A cysteine lying between acidic side chains on one helix is the most distinctive residue of this site on RNA polymerase subunit sigma-70. The starting design, an 83-residue minibinder, lays its fourth helix across that cysteine, while its earlier segments reach neighboring surfaces.

Target sequence: MRAKEYFEGIRAEVVKTDRAREMLERMKAREGAKAQSYQAGGGSGDVSDPMDSISRRIDFEGRLKKRIADAEEAIDEACEVLYGADGRGGLAKLKGTRYADAICMGYLQAQPWSEIAEIMQGSVRWCHALCDVGFAYIDEVGWAHVKSA

Starting binder: MSLKERVAIFLHNAGYTPPPEYGELSIEELRAIAKKDYEEAKKLIEEVGDDKKLKKALENMARFFGFRFDFLDRQIKKRARRK

Backbone model:
């Protein structure tokens, strides 16, 4: 698989994971608010509706948590390519930290490119070029070489 | 040194950590550096106040160092579980 396609896939998973976390937080907020409202309202005795709703939330919540955990593993594998399992290897060691950092911010964190450009004190075009150089390096030397560094 | 100069130096250094320095540090030392840089970014965010562009850059650097800390922390914990 070409490096650019791989990291574009990682970026897509990052976006999905962020959305899943937002959905999970909204579900927790609704569950807490419902419990407070139920206490404050003091009279609703429809146990089957609250129990059914809570059960459906727990099941969906479990699926969201699994999706988040699976995505985190994929992101960690991508991070190992960039920085190595010890944080002192990978693309950062072999080619240079600026290439790894640009890919990390743009693809593993999905930060807006204009904001990455501010951090790296360059243009958006230059940030894309850094990523493309890093991708080309991985394609040239091979995944096994980058991962073992 | 002015606050603006401190922030400029911080942002410059955060994007260009040398590879040899990485090779000499343990994973625990790298995690500690990420935490220190995260905390410094958070401190600078509070000090900067009303400069929206500079504050946003610092917030994004805090996200970057937080991400590095979390990755390194997970790697350390994976090694501990293998024992």
């Amino acid at each position: 698989m070409r490096a650019k396609e791989y990291f574009e896939g990682i970026r897509a998973e990052v976006v999905k994971t962020d959305r899943a976390r937002e959905m999970l937080e909204r579900m927790k907020a609704r569950e807490g608010a419902k419990a407070q409202s139920y206490q404050a309202g003091g009279g609703s005795g429809d146990v089957s509706d609250p129990m059914d709703s809570i059960s459906r939330r727990i099941d969906f919540e479990g699926r969201l948590k699994k999706r988040i955990a699976d995505a985190e593993e994929a992101i960690d594998e991508a991070c190992e390519v960039l920085y190595g399992a010890d944080g002192r290897g990978g693309l950062a060691k072999l080619k240079g930290t600026r290439y790894a950092d640009a890919i990390c911010m743009g693809y593993l964190q999905a930060q807006p490119w204009s904001e990455i450009a501010e951090i790296m004190q360059g243009s958006v075009r230059w940030c894309h070029a850094l990523c493309d150089v890093g991708f080309a390096y991985i394609d040239e030397v091979g995944w096994a070489h980058v991962k073992s560094a | 040194m002015s606050l603006k100069e401190r922030v400029a130096i911080f942002l410059h250094n955060a994007g260009y950590t040398p590879p040899p320095e990485y090779g000499e540090l343990s994973i625990e030392e790298l995690r500690a550096i990420a935490k220190k840089d995260y905390e410094e970014a958070k401190k600078l965010i509070e000090e900067v106040g009303d400069d929206k562009k500079l504050k946003k850059a610092l917030e994004n650097m805090a996200r970057f160092f937080g991400f590095r800390f979390d990755f390194l922390d997970r790697q350390i914990k994976k090694r501990a579980r293998r024992k």

All structures and binding effects here come from computation, not experiment. Each step changes the incumbent, the best design so far, and is judged against it. Changed residues belong to the binder, and the partners they touch belong to the target.

## Step 1: Arg74→Tyr

Arg74, in helix 4, rests against the target's Asp76 and forms a salt bridge with it. Given Arg74→Tyr, the variant is expected to fall far short of the incumbent. No reliable bound structure emerges, so the new contacts are unknown. Losing the positive charge opposite Asp76 is a plausible cause.

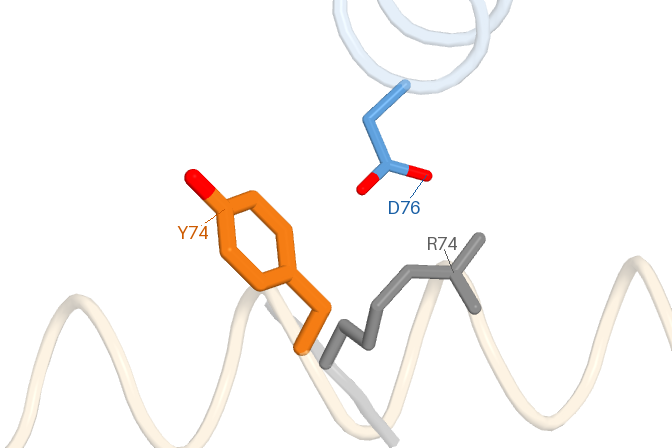
Arg74→Tyr beside Asp76, with the old side chain gray, the new one orange and target residues blue. In every panel, a dashed line is a polar contact in that particular model; some don't hold up in repeat predictions, and the text doesn't count them.

## Step 2: Leu30→Arg

Leu30, in helix 3, lies against Gly87 in a target loop. With Leu30→Arg, predicted binding is much weaker. The arginine hydrogen-bonds to the backbone of Asp86 but also presses against Arg88, and repulsion between the two positive charges probably outweighs the new bond.

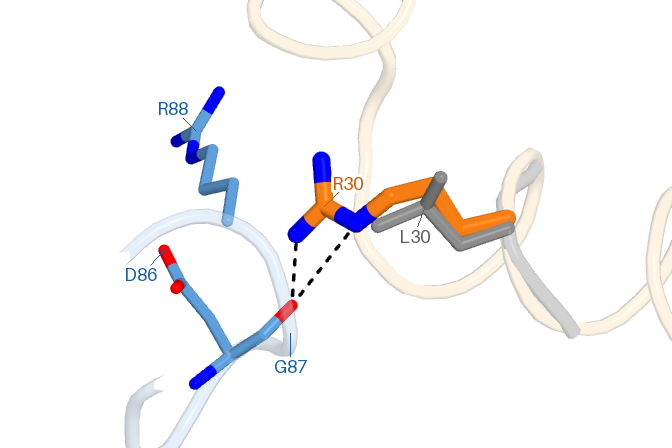
Leu30→Arg with target residues Asp86, Gly87 and Arg88.

## Step 3: Gly15→Thr

Gly15, in helix 1, only grazes the target's Arg98 and Asp101. Gly15→Thr is a predicted gain for binding and joins the incumbent. Threonine reaches Met120, likely adding buried surface where glycine has no side chain to offer. Elsewhere, the binder's Met61 shifts from Ile119 to Met105, and its Arg63 stops resting on Gln111.

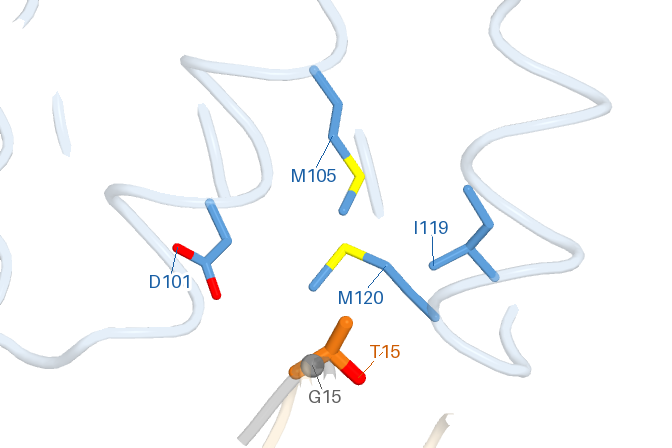
Gly15→Thr with target residues Asp101, Met105, Ile119 and Met120.

## Step 4: Phe64→Leu/Arg68→Lys

In helix 4, Phe64 covers the target's Asp101, Cys104 and Met105, while Arg68 forms a salt bridge with Asp101. The computed effect of Phe64→Leu/Arg68→Lys is favorable, and both changes are carried forward.

Leucine keeps the same three partners, and lysine preserves the salt bridge while adding contact with Tyr83. The binder's Met61 leaves Met105. The slimmer pair may fit this surface better, but neither change can be credited alone.

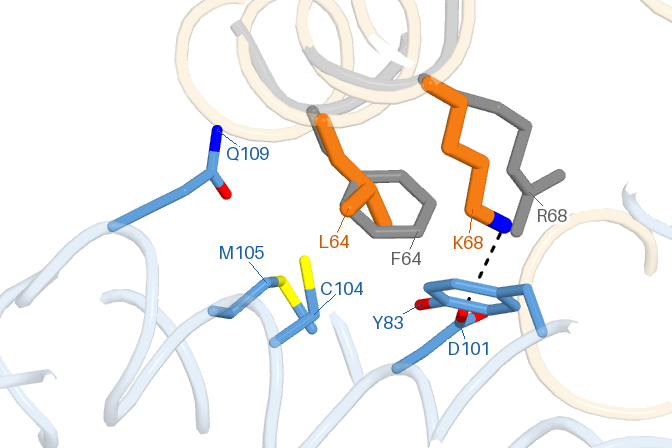
Phe64→Leu/Arg68→Lys with target residues Tyr83, Asp101, Cys104 and Met105.

## Step 5: Phe71→Trp

Phe71, in helix 4, spans the target's Asp76, Cys79 and Glu80. Carrying Phe71→Trp, the binder is predicted to be severely impaired. The larger ring keeps Asp76 and Cys79 but trades Glu80 for Tyr83 and Gly87, and the binder's Pro18 leaves Thr97. Tryptophan touches more residues, yet apparently cannot sit as phenylalanine does.

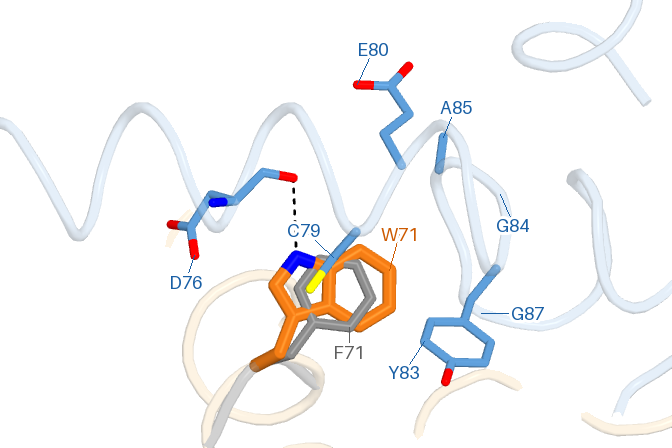
Phe71→Trp with target residues Asp76, Cys79, Glu80, Tyr83 and Gly87.

## Step 6: Ala57→Phe

Ala57, in helix 4, just brushes the target's Glu118 and Ile119. Ala57→Phe strongly disfavors binding in the model. The ring settles against both residues, but three contacts of the binder's helix 1 disappear: Ala8 with Gln121, Thr15 with Met120, and Tyr16 with Arg98. The added bulk may wedge that helix away from the target.

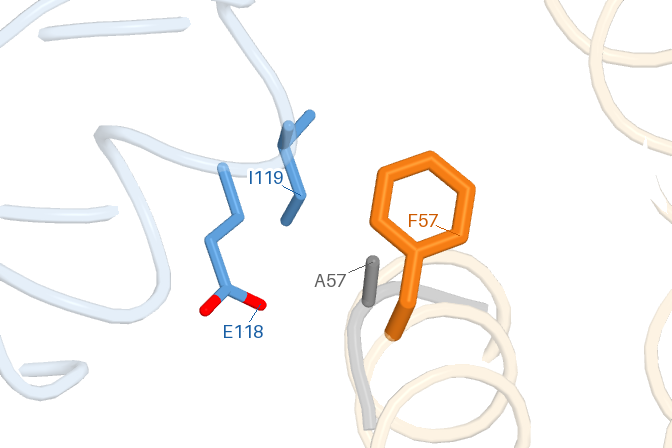
Ala57→Phe with target residues Glu118 and Ile119.

## Step 7: Lys56→His

Lys56, in helix 4, lies along the target's Glu115. Given Lys56→His, the variant is expected to bind less well than the incumbent. Histidine still touches Glu115 and even hydrogen-bonds to it. However, it is shorter and mostly uncharged, so it probably complements the carboxylate less well than lysine.

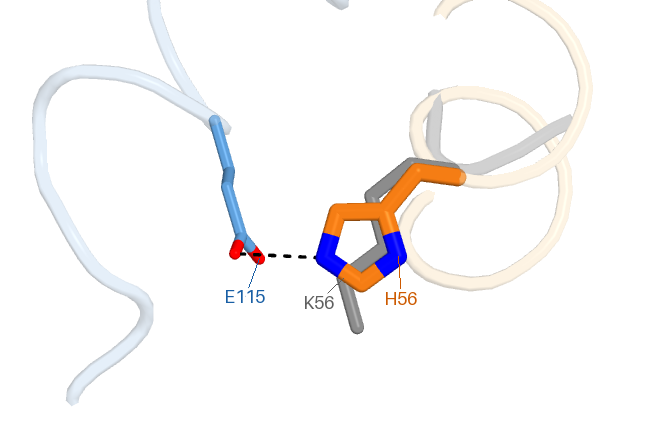
Lys56→His with target residue Glu115.

## Step 8: Phe71→Val

This step puts a small branched side chain in place of the ring covering the target's Asp76, Cys79 and Glu80. The Phe71→Val variant is predicted to bind far more weakly. Valine reaches only Cys79, and the binder's Pro18, Leu25 and Leu30 lose their contacts with Thr97, Arg88 and Gly87, respectively. Hydrophobicity seems insufficient without the ring's breadth.

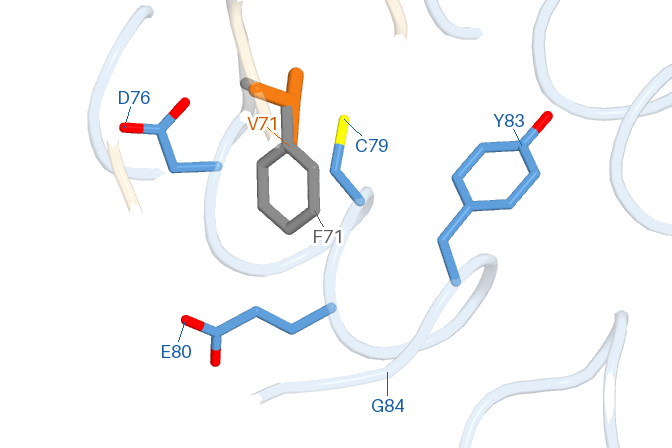
Phe71→Val with target residues Asp76, Cys79 and Glu80.

## Step 9: Lys68→Leu

Lys68 leans on the target's Tyr83 and pairs its charge with Asp101. Lys68→Leu is a large predicted loss for binding. Leucine retains the Tyr83 contact but cannot form the salt bridge. Since both arginine and lysine make that bridge, positive charge looks like the main requirement here.

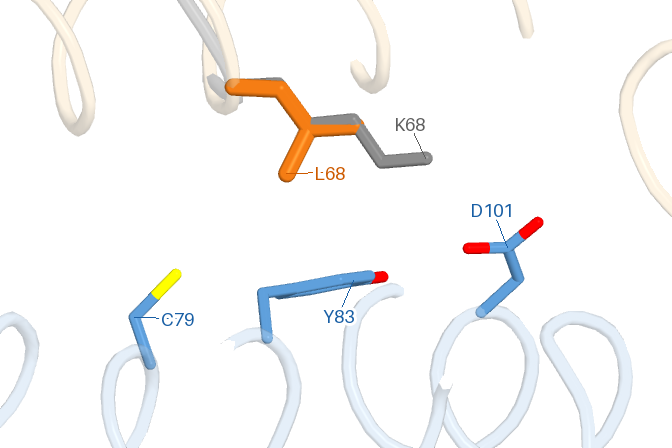
Lys68→Leu with target residues Cys79, Tyr83 and Asp101.

## Step 10: Tyr16→His/Ala57→Val

Tyr16, in helix 1, nestles against the target's Arg98 and Met120 and hydrogen-bonds to Trp126 and the Met120 backbone. Ala57 has only slight contact with Glu118 and Ile119. The computed effect of Tyr16→His/Ala57→Val is detrimental.

Valine engages Glu118 and Ile119, but histidine merely skims Thr97, and the binder's Ala8 loses its bond to Gln121. The missing tyrosine contacts are a likely cause, though this step cannot separate the two changes.

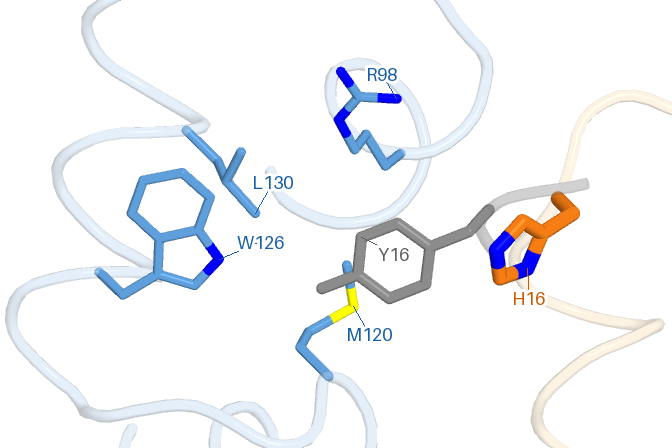
Tyr16→His with target residues Arg98, Met120, Trp126 and Leu130.

## Step 11: Asn60→Gln

Asn60, in helix 4, hydrogen-bonds to the target's Gln111 and Glu115 and rests against Gln111 and Ile119. Carrying Asn60→Gln, the binder has improved predicted binding and becomes the incumbent.

Glutamine gives up the side-chain bond to Gln111 but keeps the backbone one and the bond to Glu115. It also fits against all three residues. Its extra methylene probably lets the amide reach Glu115 while the side chain lies more snugly.

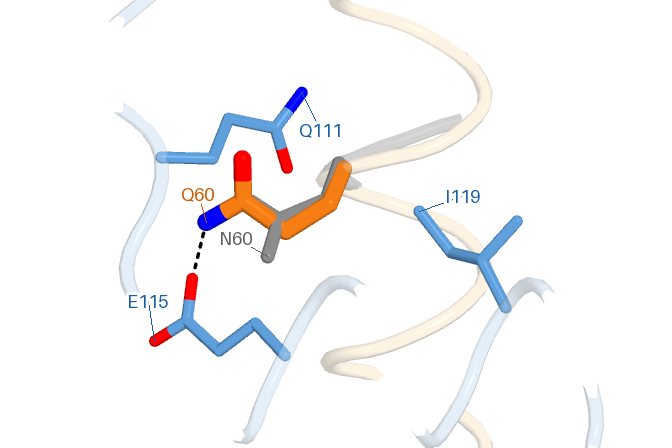
Asn60→Gln with target residues Gln111, Glu115 and Ile119.

## Step 12: Tyr16→His

Here Tyr16 changes alone, starting from its contacts with the target's Arg98, Met120 and Trp126. Tyr16→His strongly disfavors modelled binding. Histidine hardly reaches Arg98 and makes neither of tyrosine's hydrogen bonds, while the binder's Thr15 loses its backbone bond to Arg98. Tyrosine's length and hydroxyl appear to anchor this part of helix 1.

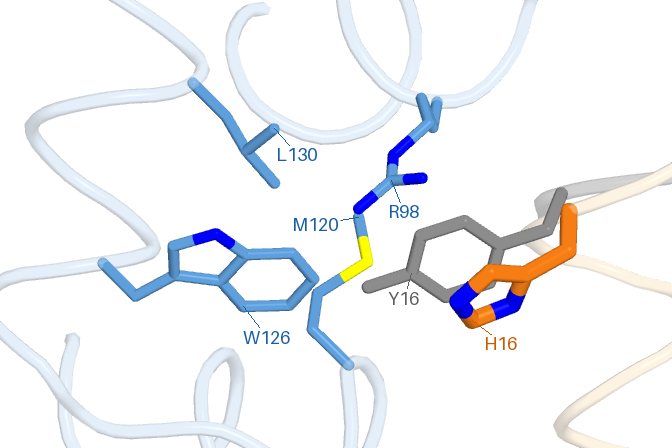
Tyr16→His with target residues Arg98, Met120 and Trp126.

## Step 13: Thr17→Ile

Thr17, in the loop after helix 1, has no persistent target contact in the incumbent. Given Thr17→Ile, the variant is expected to bind far less well. Isoleucine finds no lasting partner either, so the contacts do not explain the result.

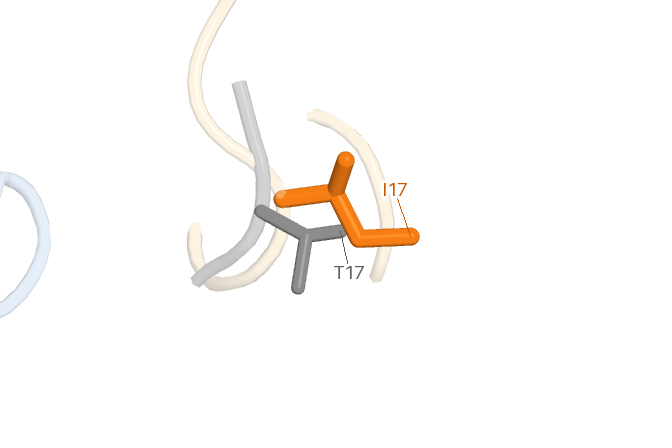
Thr17→Ile, with no target residue close enough to be drawn.

## Step 14: Phe71→Trp

Tryptophan is now tried in the incumbent carrying Gln60, where Phe71 still covers the target's Asp76, Cys79 and Glu80. Predicted binding is again much weaker. As in step 5, the ring loses Glu80 and reaches Tyr83 and Gly87. Seeing the same shift in two backgrounds supports a poor local fit.

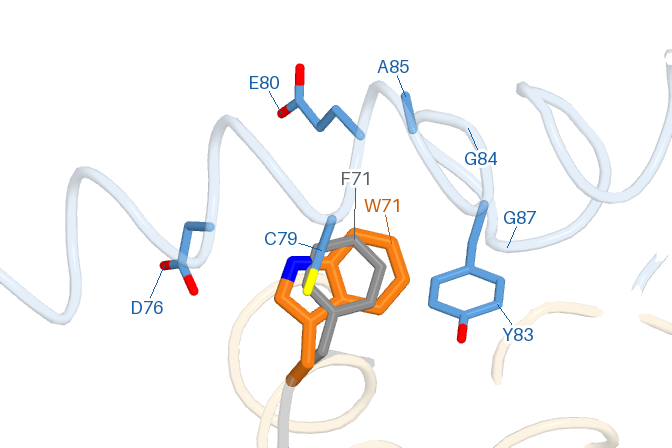
Phe71→Trp with target residues Asp76, Cys79, Glu80, Tyr83 and Gly87.

## Step 15: Leu11→Met

Leu11, in helix 1, lightly touches the target's Glu118, Ile119 and Gln121. Leu11→Met is a large predicted loss. Methionine makes the same marginal contacts. Elsewhere, the binder's Pro18 leaves Thr97, while its Tyr22 and Met61 gain contacts with Arg88 and Ile119. These shifts offer no clear explanation.

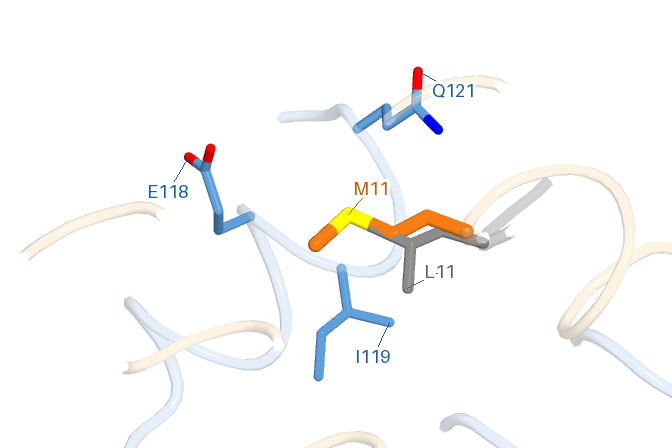
Leu11→Met with target residues Glu118, Ile119 and Gln121.

## Step 16: Tyr16→His/Leu72→Phe

Tyr16 engages the target's Arg98, Met120 and Trp126, whereas Leu72, in helix 4, only grazes Asp86 and Gly87. The computed effect of Tyr16→His/Leu72→Phe is detrimental.

Histidine retains only Arg98, and phenylalanine meets Tyr83. The binder's Thr15 and Thr17 gain backbone bonds to Thr97, while its Pro18, Ile27 and Leu30 lose contacts. The setback is smaller than with histidine alone, so Phe72 may partly compensate.

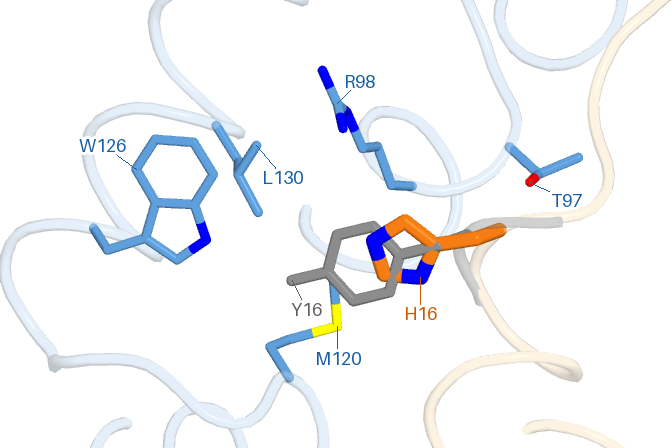
Tyr16→His with target residues Thr97, Arg98, Met120 and Trp126.

## Step 17: Lys56→Tyr

In the present incumbent, Lys56 both lies along the target's Glu115 and forms a salt bridge with it. Carrying Lys56→Tyr, the binder is predicted to be greatly impaired. Tyrosine holds no stable contact with the target. Together with the milder loss for histidine, this suggests that a hydrogen bond to Glu115 only partly replaces a positive charge.

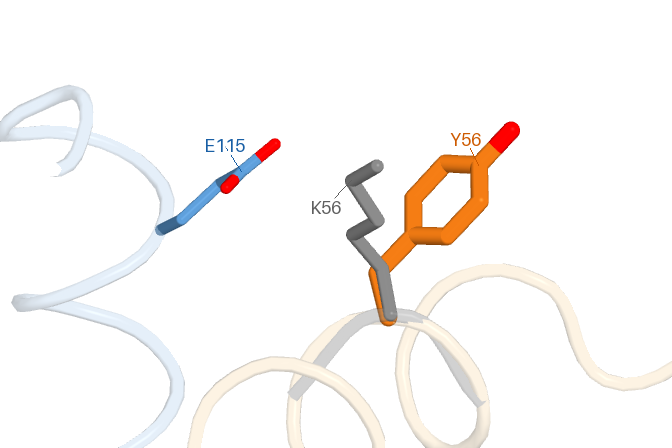
Lys56→Tyr with target residue Glu115.

## Step 18: Phe71→Tyr

This change adds a hydroxyl to the ring lying over the target's Asp76, Cys79 and Glu80. Phe71→Tyr disfavors binding in the model. Tyrosine gains a hydrogen bond to the Gly84 backbone but loses Glu80, and the binder's Pro18 leaves Thr97. Every replacement tried here gives up Glu80, suggesting that phenylalanine has the best-matched shape.

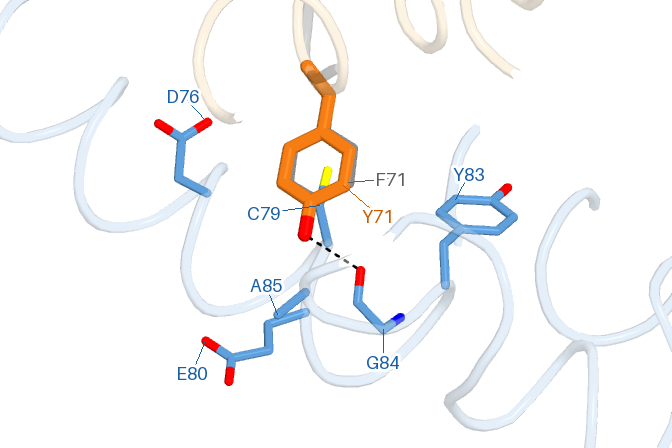
Phe71→Tyr with target residues Asp76, Cys79, Glu80 and Gly84.

## Step 19: Phe67→Trp/Arg74→His

Phe67, in helix 4, sits among the target's Ile75, Cys79, Cys104, Leu108 and Gln109, and Arg74 pairs with Asp76. Given Phe67→Trp/Arg74→His, the variant is expected to fall far below the incumbent. The model finds no dependable bound arrangement. Tryptophan may crowd this largely nonpolar pocket, but changing Arg74 alone had a similar effect in step 1, so the blame cannot be assigned.

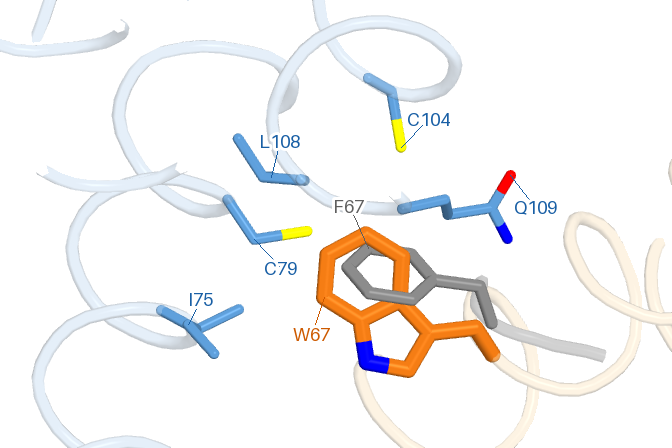
Phe67→Trp with target residues Ile75, Cys79, Cys104, Leu108 and Gln109.

## The resulting design

The best design carries Gly15→Thr/Asn60→Gln/Phe64→Leu/Arg68→Lys. It is predicted to bind far better than the starting design, and its interface is modelled with confidence.

Final binder: MSLKERVAIFLHNATYTPPPEYGELSIEELRAIAKKDYEEAKKLIEEVGDDKKLKKALEQMARLFGFKFDFLDRQIKKRARRK

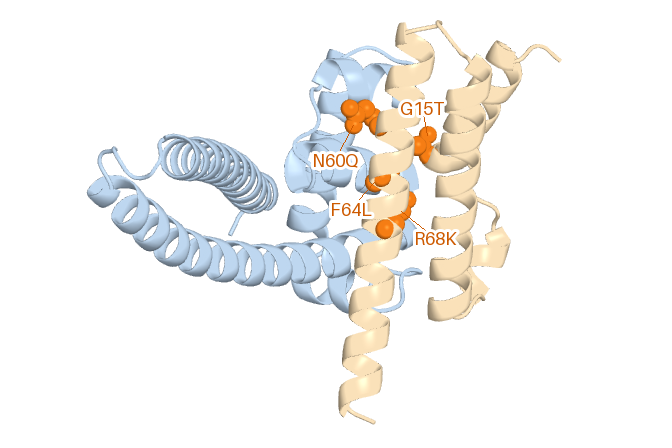
The whole final complex, with the target pale blue, the binder pale orange and side chains that differ from the start shown as orange spheres.

## What this target wants from a binder

The predictions favor a fourth helix with a nonpolar center and well-placed positive charges. The binder's Leu64, Phe67 and Phe71 cover the surface around the target's Cys79 and Cys104. Phenylalanine outperforms every alternative tried at position 71, while positions 64 and 67 were never changed alone. The binder's Lys56, Lys68 and Arg74 complement the target's Glu115, Asp101 and Asp76, respectively, and glutamine at binder position 60 suits the patch formed by Gln111, Glu115 and Ile119.

In helix 1, the predictions favor Thr15 against the target's Met120, and Tyr16, whose ring and hydroxyl together engage Arg98, Met120 and Trp126. They also favor keeping the binder's Leu11 and Thr17, for reasons the contacts do not reveal.

They disfavor removing those positive charges, shortening Tyr16 to histidine, placing a bulky ring at binder position 57, and bringing an arginine close to the target's Arg88. A new contact seldom appears to help when it costs an existing one.